# Exploring nanobody substitutions against an HPF/RaiA family protein

The target is a bacterial HPF/RaiA family ribosome-associated protein.

Target sequence: MKVQINTDNHVQHDESLTRHVESAVASALDRFGDQVTRVEVHVRDKNGGKTGGNDKHCMMEARLEGLPPMTASEDADSVASAVSGAARKLQRVLDHALGRLTH

Starting nanobody binder, numbered sequentially: QLQLVESGGGLVQAGGSMRLSCAASGTSSFPIMGWHRQAPGKQRELVARILGTLTKYDDSVKGRFTISRDNTKNTVYLQMNSLKVEDTAVYYCAAESFTAVDDDVDIKEYWGQGTQVTVSS

Here is the predicted structure of the unmutated complex.
Amino acid sequence: MKVQINTDNHVQHDESLTRHVESAVASALDRFGDQVTRVEVHVRDKNGGKTGGNDKHCMMEARLEGLPPMTASEDADSVASAVSGAARKLQRVLDHALGRLTH
Amino acid sequence: QLQLVESGGGLVQAGGSMRLSCAASGTSSFPIMGWHRQAPGKQRELVARILGTLTKYDDSVKGRFTISRDNTKNTVYLQMNSLKVEDTAVYYCAAESFTAVDDDVDIKEYWGQGTQVTVSS
């Protein structure tokens, strides 16, 4: 599984962000095994770095063999919370989609 | 407002073939589309489902029926070959969208009005 991380100019893309994203994605998507080939992660600051609540946005797009791209997103007060929330939502979307093909 | 419009049903002799079509009106895209059927006195049951390039078939139709989808037109097809009297039913088109919300998945299902398929012996 490849994880690609994109940030806007107001979110610092450092090793701490990278480790958190990779950990959150791995934890949320581990149950799908090798079916997930790529996850594209977009993190941005909706307020352009200005103060304000709930201003961090994370969108994730997962690619699985044979499926259309599956997406989820989360807004939160912190980058860490937005990332964790988006990953959990992405897990639920994938659980639903794959469940429809087995039952 | 979204509508699913089936076409292609009718009367056919056993051993024959028939193709059903279903178009979703509007601008929405649906990751999941499929076909169900309901024979007289029975519950509605899944016939086939398609998500991306992946398909699921009921065992009773596997090898005889093929589901396909036009990626550009929100249209799903059911090619029915080697038809049997037991395939006689009202066939319903279904479409589904879903999104994650809080702790759950919000699922919206849409159904057509159905088209009658009658297989005579």

All complexes here are modelled, and the binding outcomes drawn from them are predictions, not measurements.

## V101->L

Q: Does V101->L strengthen or weaken the complex with the target?

A: Neither, by prediction, so the starting design remains the baseline. This CDR3 valine has no steady contact. The leucine's backbone hydrogen-bonds to target R92, while binder D102 gains a salt bridge to target K89 but approaches the like-charged target E74. These effects may cancel.

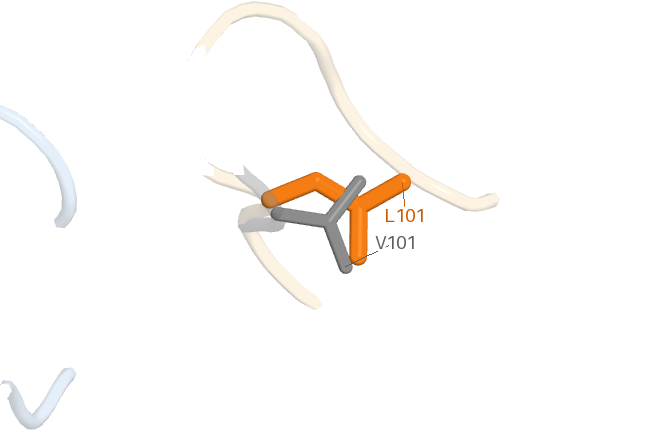
V101->L, with the old side chain gray and the new one orange; target residues, blue in close-ups, are too distant to appear. Throughout, dashed lines are the polar contacts of just the one model drawn; the text counts only contacts that most of the models share.

## F30->N

Q: Give me a call on F30->N: keep, cut, or indifferent?

A: Keep; predicted binding improves, making this the baseline. The CDR1 phenylalanine has no steady partner, whereas asparagine rests against target P68 and hydrogen-bonds to the backbone of target P69. A small amide seems to suit this loop, even though binder E109 loses its salt bridge to target R100.

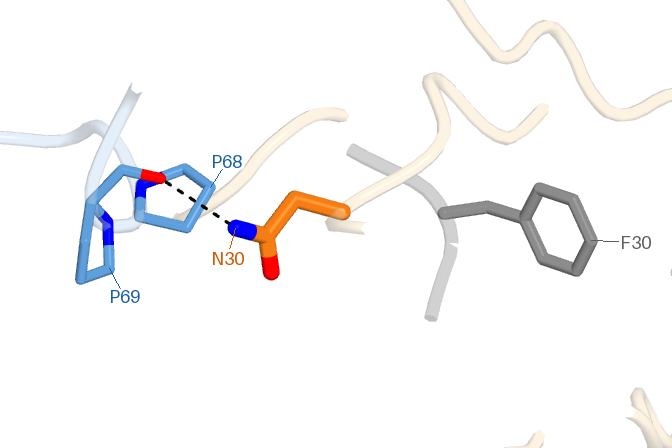
F30->N beside target P68 and P69, with the old binder laid onto the new pose.

## I32->R/R49->K

Q: Does the I32->R/R49->K candidate hold on to the target more tightly?

A: Seemingly not; its predicted grip loosens sharply. In the baseline, I32 in CDR1 and R49 in CDR2 both lie against target R100. The candidate cannot be placed reliably. Added positive charge beside that arginine is a plausible cause, but neither substitution is tested alone.

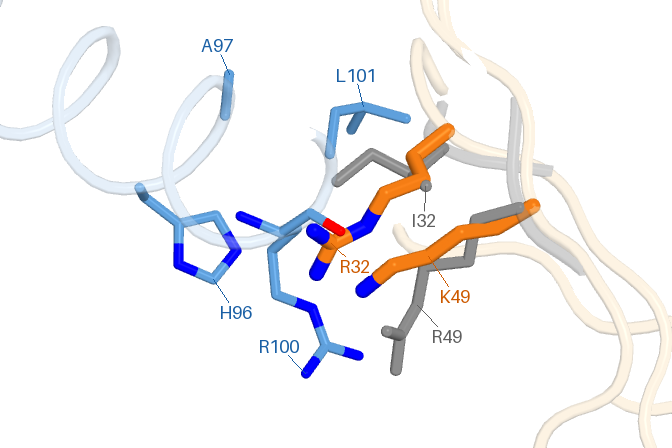
I32->R/R49->K laid onto the baseline pose, near target H96, A97, R100 and L101.

## G52->A/K56->S/F98->H

Q: Does G52->A/K56->S/F98->H sacrifice binding strength?

A: Yes, a great deal of predicted strength is lost. In CDR3, histidine hydrogen-bonds to target H96 but gives up phenylalanine's hydrophobic contacts with target M70 and V93. In CDR2, serine keeps target L101 but loses H103, and alanine meets target L64. The pose shifts, breaking the backbone-to-backbone hydrogen bond between binder T53 and target G66. Any of the substitutions could contribute.

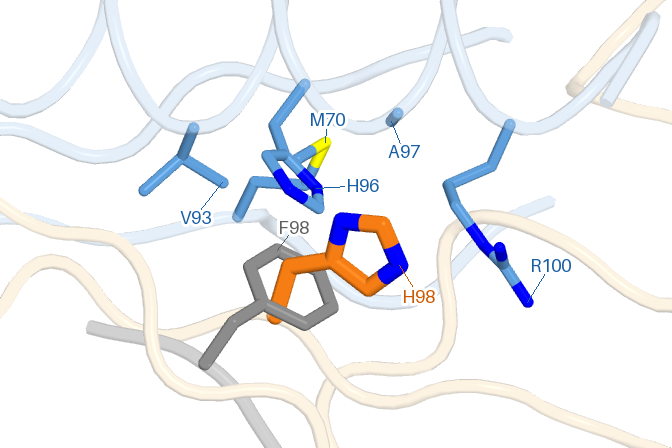
F98->H with target M70, V93, H96, A97 and R100.

## I32->V

Q: Does I32->V confer improved recognition of the target?

A: No, predicted recognition worsens. The shorter valine retains target R100 and adds A97 and L101, but the binder shifts: L51 leaves target P68, and T53 loses its hydrogen bonds to target G66. That disruption of CDR2 probably outweighs the new contacts.

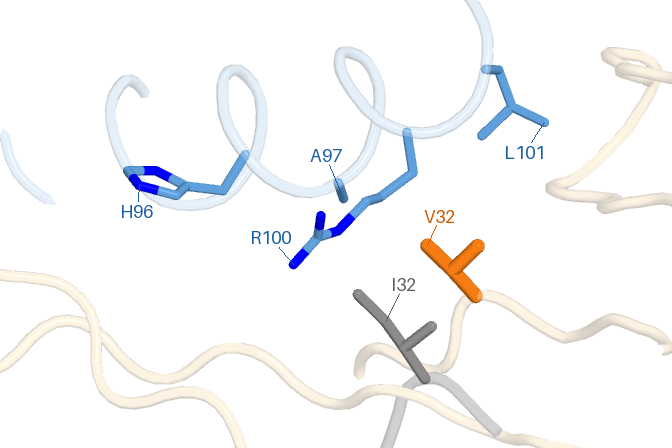
I32->V with target H96, A97, R100 and L101.

## K56->Y/A100->S/V105->Y

Q: Does K56->Y/A100->S/V105->Y strengthen or weaken the complex?

A: It greatly weakens the modelled complex, leaving no dependable pose. Baseline K56 contacts target L101 and H103; in CDR3, A100 meets target K89 and V105 meets target R92 and H96. Bulky tyrosines might not fit, though the cause is unresolved.

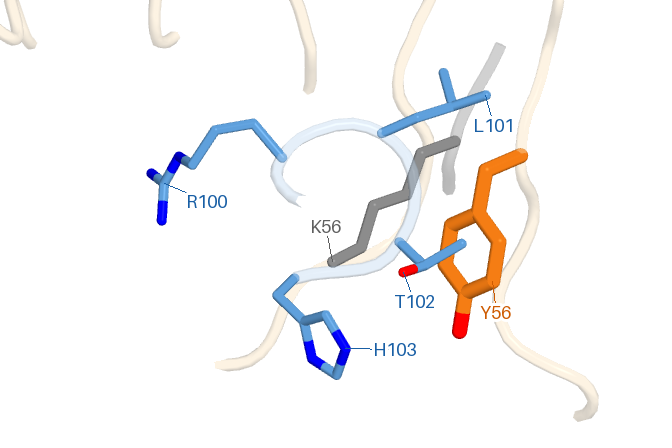
K56->Y with target R100, L101, T102 and H103.

## K56->R/E96->T

Q: What is your call on K56->R/E96->T: keep, cut, or indifferent?

A: Cut; predicted binding is far worse, and the pose is uncertain. Binder E96 in CDR3 forms a salt bridge with target R100 and a hydrogen bond with target H96. Neutral threonine cannot supply that charge pairing, although arginine could also disturb the hydrogen bond from binder K56 to target H103.

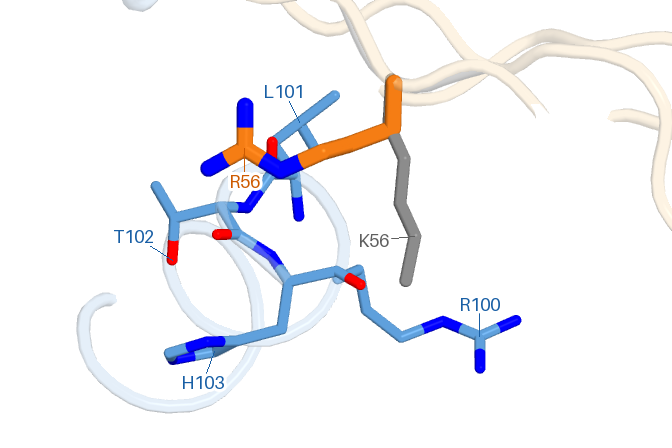
K56->R laid onto the baseline pose, near target R100, L101, T102 and H103.

## L51->W

Q: Does the L51->W candidate grip the target more tightly?

A: Seemingly not; its computed grip loosens. This CDR2 leucine nestles against target L67, P68 and L101. Tryptophan keeps these and adds target M70 and A97, but binder L54 loses target G66. The larger ring may crowd the loop despite reaching more surface.

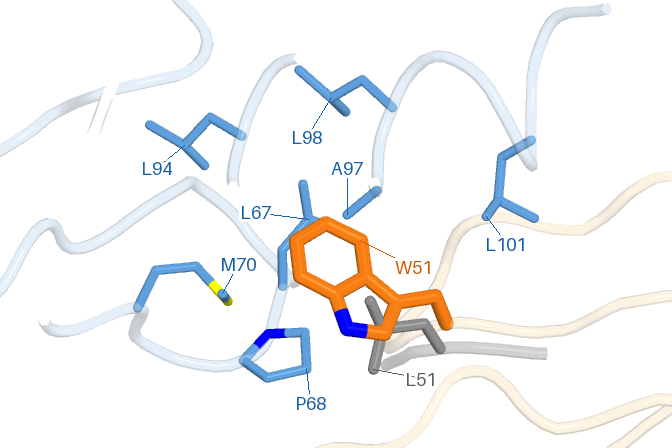
L51->W among target residues including L67, P68, M70, A97 and L101.

## V101->S/I107->V

Q: Does V101->S/I107->V sacrifice binding strength?

A: No, predicted strength is preserved, and the baseline stays as it is. In CDR3, the serine's backbone hydrogen-bonds to target R92, and D102 gains a salt bridge to target K89. Shortening binder I107 leaves only a glancing contact with target H96, perhaps offsetting those gains.

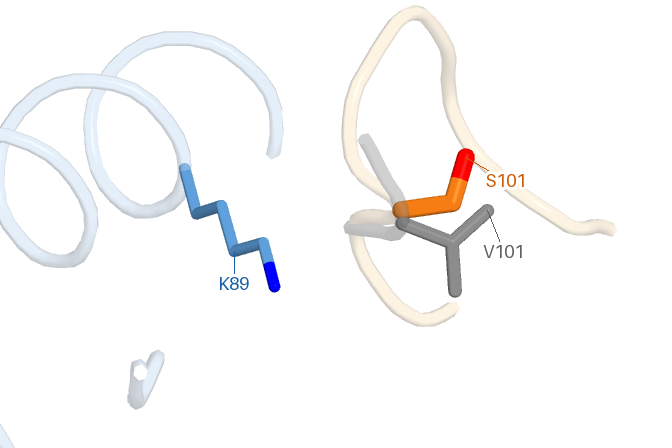
V101->S beside target K89.

## T55->V/D102->N/D103->N

Q: Does T55->V/D102->N/D103->N confer improved recognition?

A: No, recognition is predicted to worsen, and the contacts do little to explain why. CDR2 position 55 loses only a faint touch on target L101. In CDR3, position 102 keeps its backbone hydrogen bond to target R92, which position 103 still grazes. Removing negative charge near this basic helix may matter.

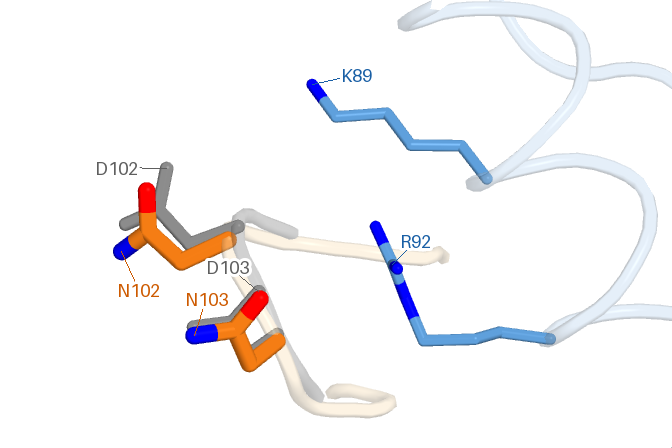
D102->N/D103->N with target K89 and R92.

## T53->E/F98->L/D104->G

Q: Does T53->E/F98->L/D104->G strengthen or weaken the complex?

A: It strengthens the predicted complex and becomes the baseline. Glutamate preserves the backbone-to-backbone bond with target G66, and glycine, like the aspartate before it, only skims target R92. Leucine keeps target H96 and A97 but releases M70 and V93. Binder N30 takes up both and hydrogen-bonds to the backbone of target T71. Leucine may be making room for CDR1, though no substitution can be credited alone.

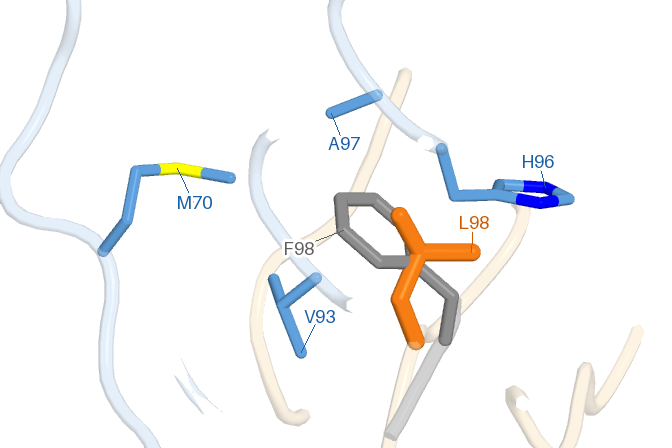
F98->L with target M70, V93, H96 and A97.

## N30->Y/L98->M/E109->K

Q: Give me a call on N30->Y/L98->M/E109->K: keep, cut, or indifferent?

A: Cut; computed binding falls steeply. Tyrosine loses asparagine's contacts with target M70, T71 and V93, while methionine retains target H96 and A97. Lysine at the previously unengaged CDR3 position 109 brings positive charge near target R100. Lost CDR1 contacts and repulsion are both plausible causes.

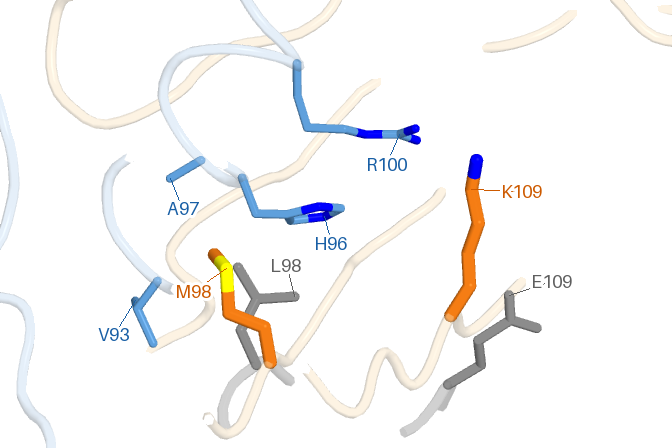
L98->M/E109->K with target V93, H96, A97 and R100.

## L98->S

Q: Does the L98->S candidate hold the target more tightly?

A: Seemingly not; its modelled grip slackens. Leucine sits against target H96 and A97, whereas small, polar serine merely brushes V93 and H96. Binder N30 also slips from target M70, T71 and V93 toward P68. Position 98 appears to need hydrophobic bulk.

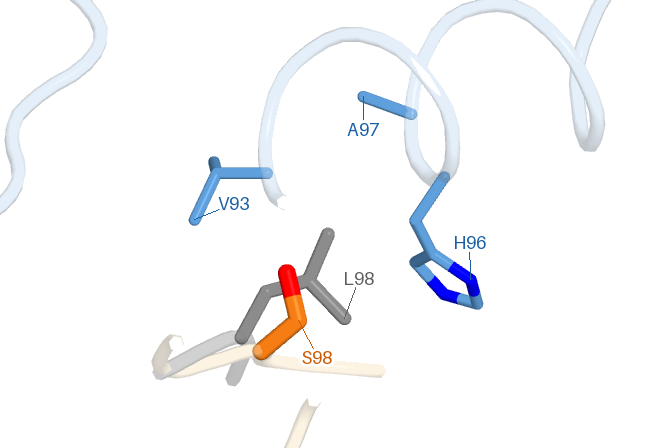
L98->S with target V93, H96 and A97.

## I32->L/D102->Q/G104->D

Q: Does I32->L/D102->Q/G104->D sacrifice binding strength?

A: Yes, the predicted loss is large. Leucine keeps target R100 but loses A97 and L101, and glutamine trades the salt bridge with target K89 for a backbone hydrogen bond. Binder N30 also leaves target M70, T71 and V93. A new salt bridge from binder D104 to target R92 apparently cannot compensate.

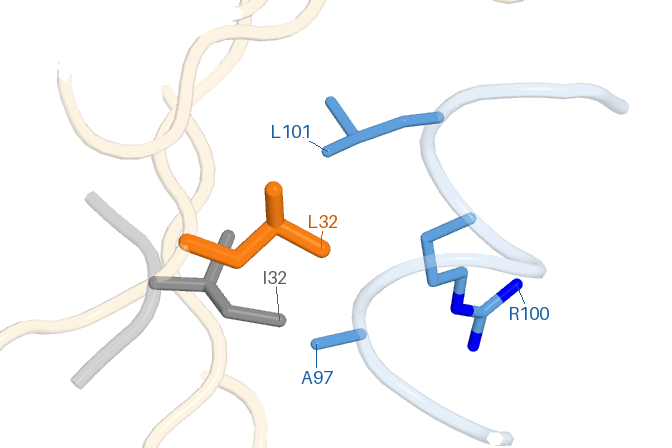
I32->L with target A97, R100 and L101.

## L54->D/V105->I

Q: Does L54->D/V105->I improve recognition of the target?

A: No, predicted recognition is far worse, and no trustworthy pose emerges. Baseline L54 in CDR2 lies against target L67 and L101, and V105 against target R92 and H96. Putting a charge among leucines seems costlier than slightly enlarging valine, but the effects are not separated.

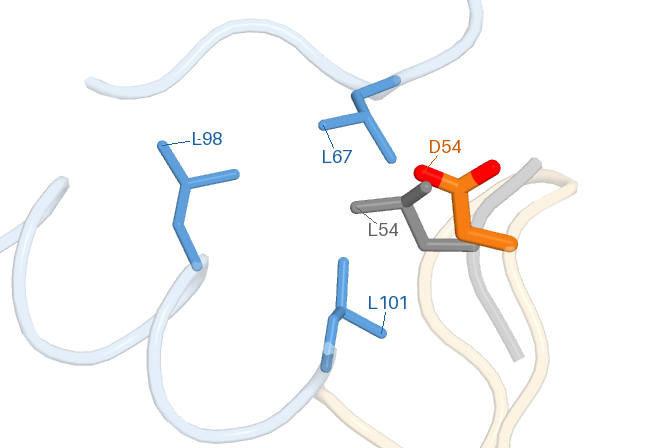
L54->D with target L67, L98 and L101.

## P31->I/E109->T

Q: Does P31->I/E109->T strengthen or weaken the complex?

A: It strengthens the computed complex and becomes the baseline. Neither position makes steady target contact before or after, so contacts do not explain the gain. Replacing proline might let CDR1 settle more comfortably, but that is conjecture.

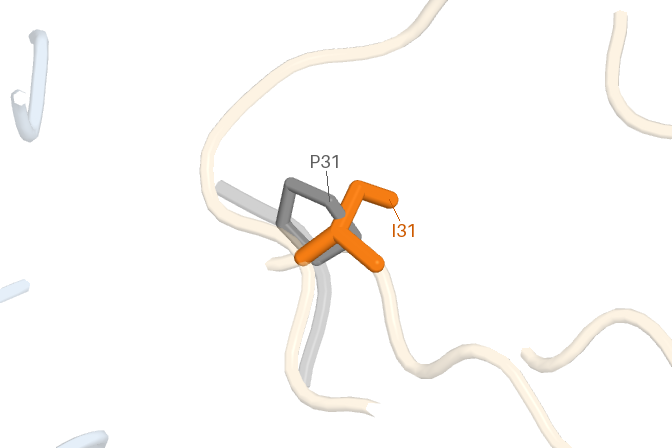
P31->I, with no target residue near enough to be drawn.

## N30->L/R49->Q/A100->D

Q: Your call on N30->L/R49->Q/A100->D: keep, cut, or indifferent?

A: Cut; predicted binding worsens greatly, with no reliable placement. Leucine cannot reproduce asparagine's side-chain hydrogen bond to target T71. Glutamine replaces an arginine that lies against target R100 despite their like charges, and aspartate may fit poorly where alanine meets target K89. Their individual contributions are unknown.

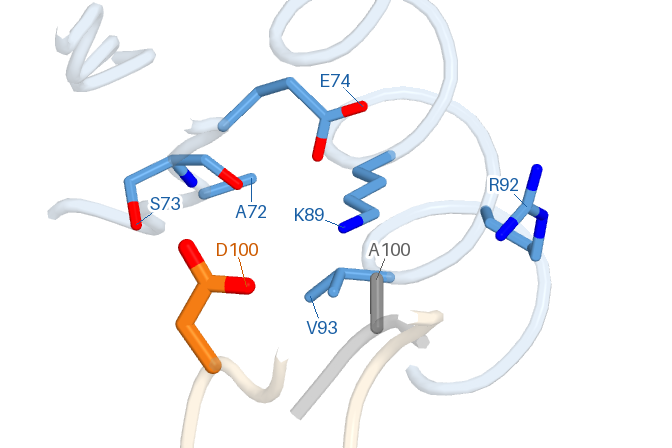
A100->D laid onto the baseline pose, near target residues including E74, K89, R92 and V93.

## The resulting design

The best design carries F30->N/P31->I/T53->E/F98->L/D104->G/E109->T. It has a confidently modelled interface and is predicted to bind far better than the start.

Final sequence: QLQLVESGGGLVQAGGSMRLSCAASGTSSNIIMGWHRQAPGKQRELVARILGELTKYDDSVKGRFTISRDNTKNTVYLQMNSLKVEDTAVYYCAAESLTAVDDGVDIKTYWGQGTQVTVSS

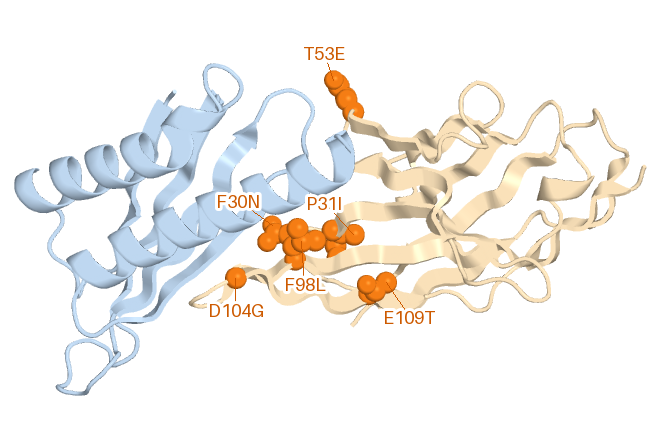
The whole final complex, with the target pale blue, the binder pale orange and side chains that differ from the start as orange spheres.

## What this target wants from a binder

The predictions favor medium-sized hydrophobic side chains against the patch formed by target L67, P68, M70, A97 and L101: isoleucine at binder position 32 and leucines at 51, 54 and 98. Around these, they favor hydrogen bonds to the target's backbone, from binder N30 to T71, from the backbone of binder E53 to G66, and from binder K56 to H103.

Along the target's helix, the favored design pairs binder E96 with target R100 and binder D102 with target K89. The binder's nonpolar A100, V105 and I107 cover target K89, R92 and H96, while binder position 101 tolerates leucine or serine.

Single substitutions argue against valine at binder position 32, tryptophan at 51 and serine at 98. Combined substitutions suggest, less firmly, avoiding extra positive charge near target R100, a charge at binder position 54, and the loss of binder N30, R49, K56, E96 or D102.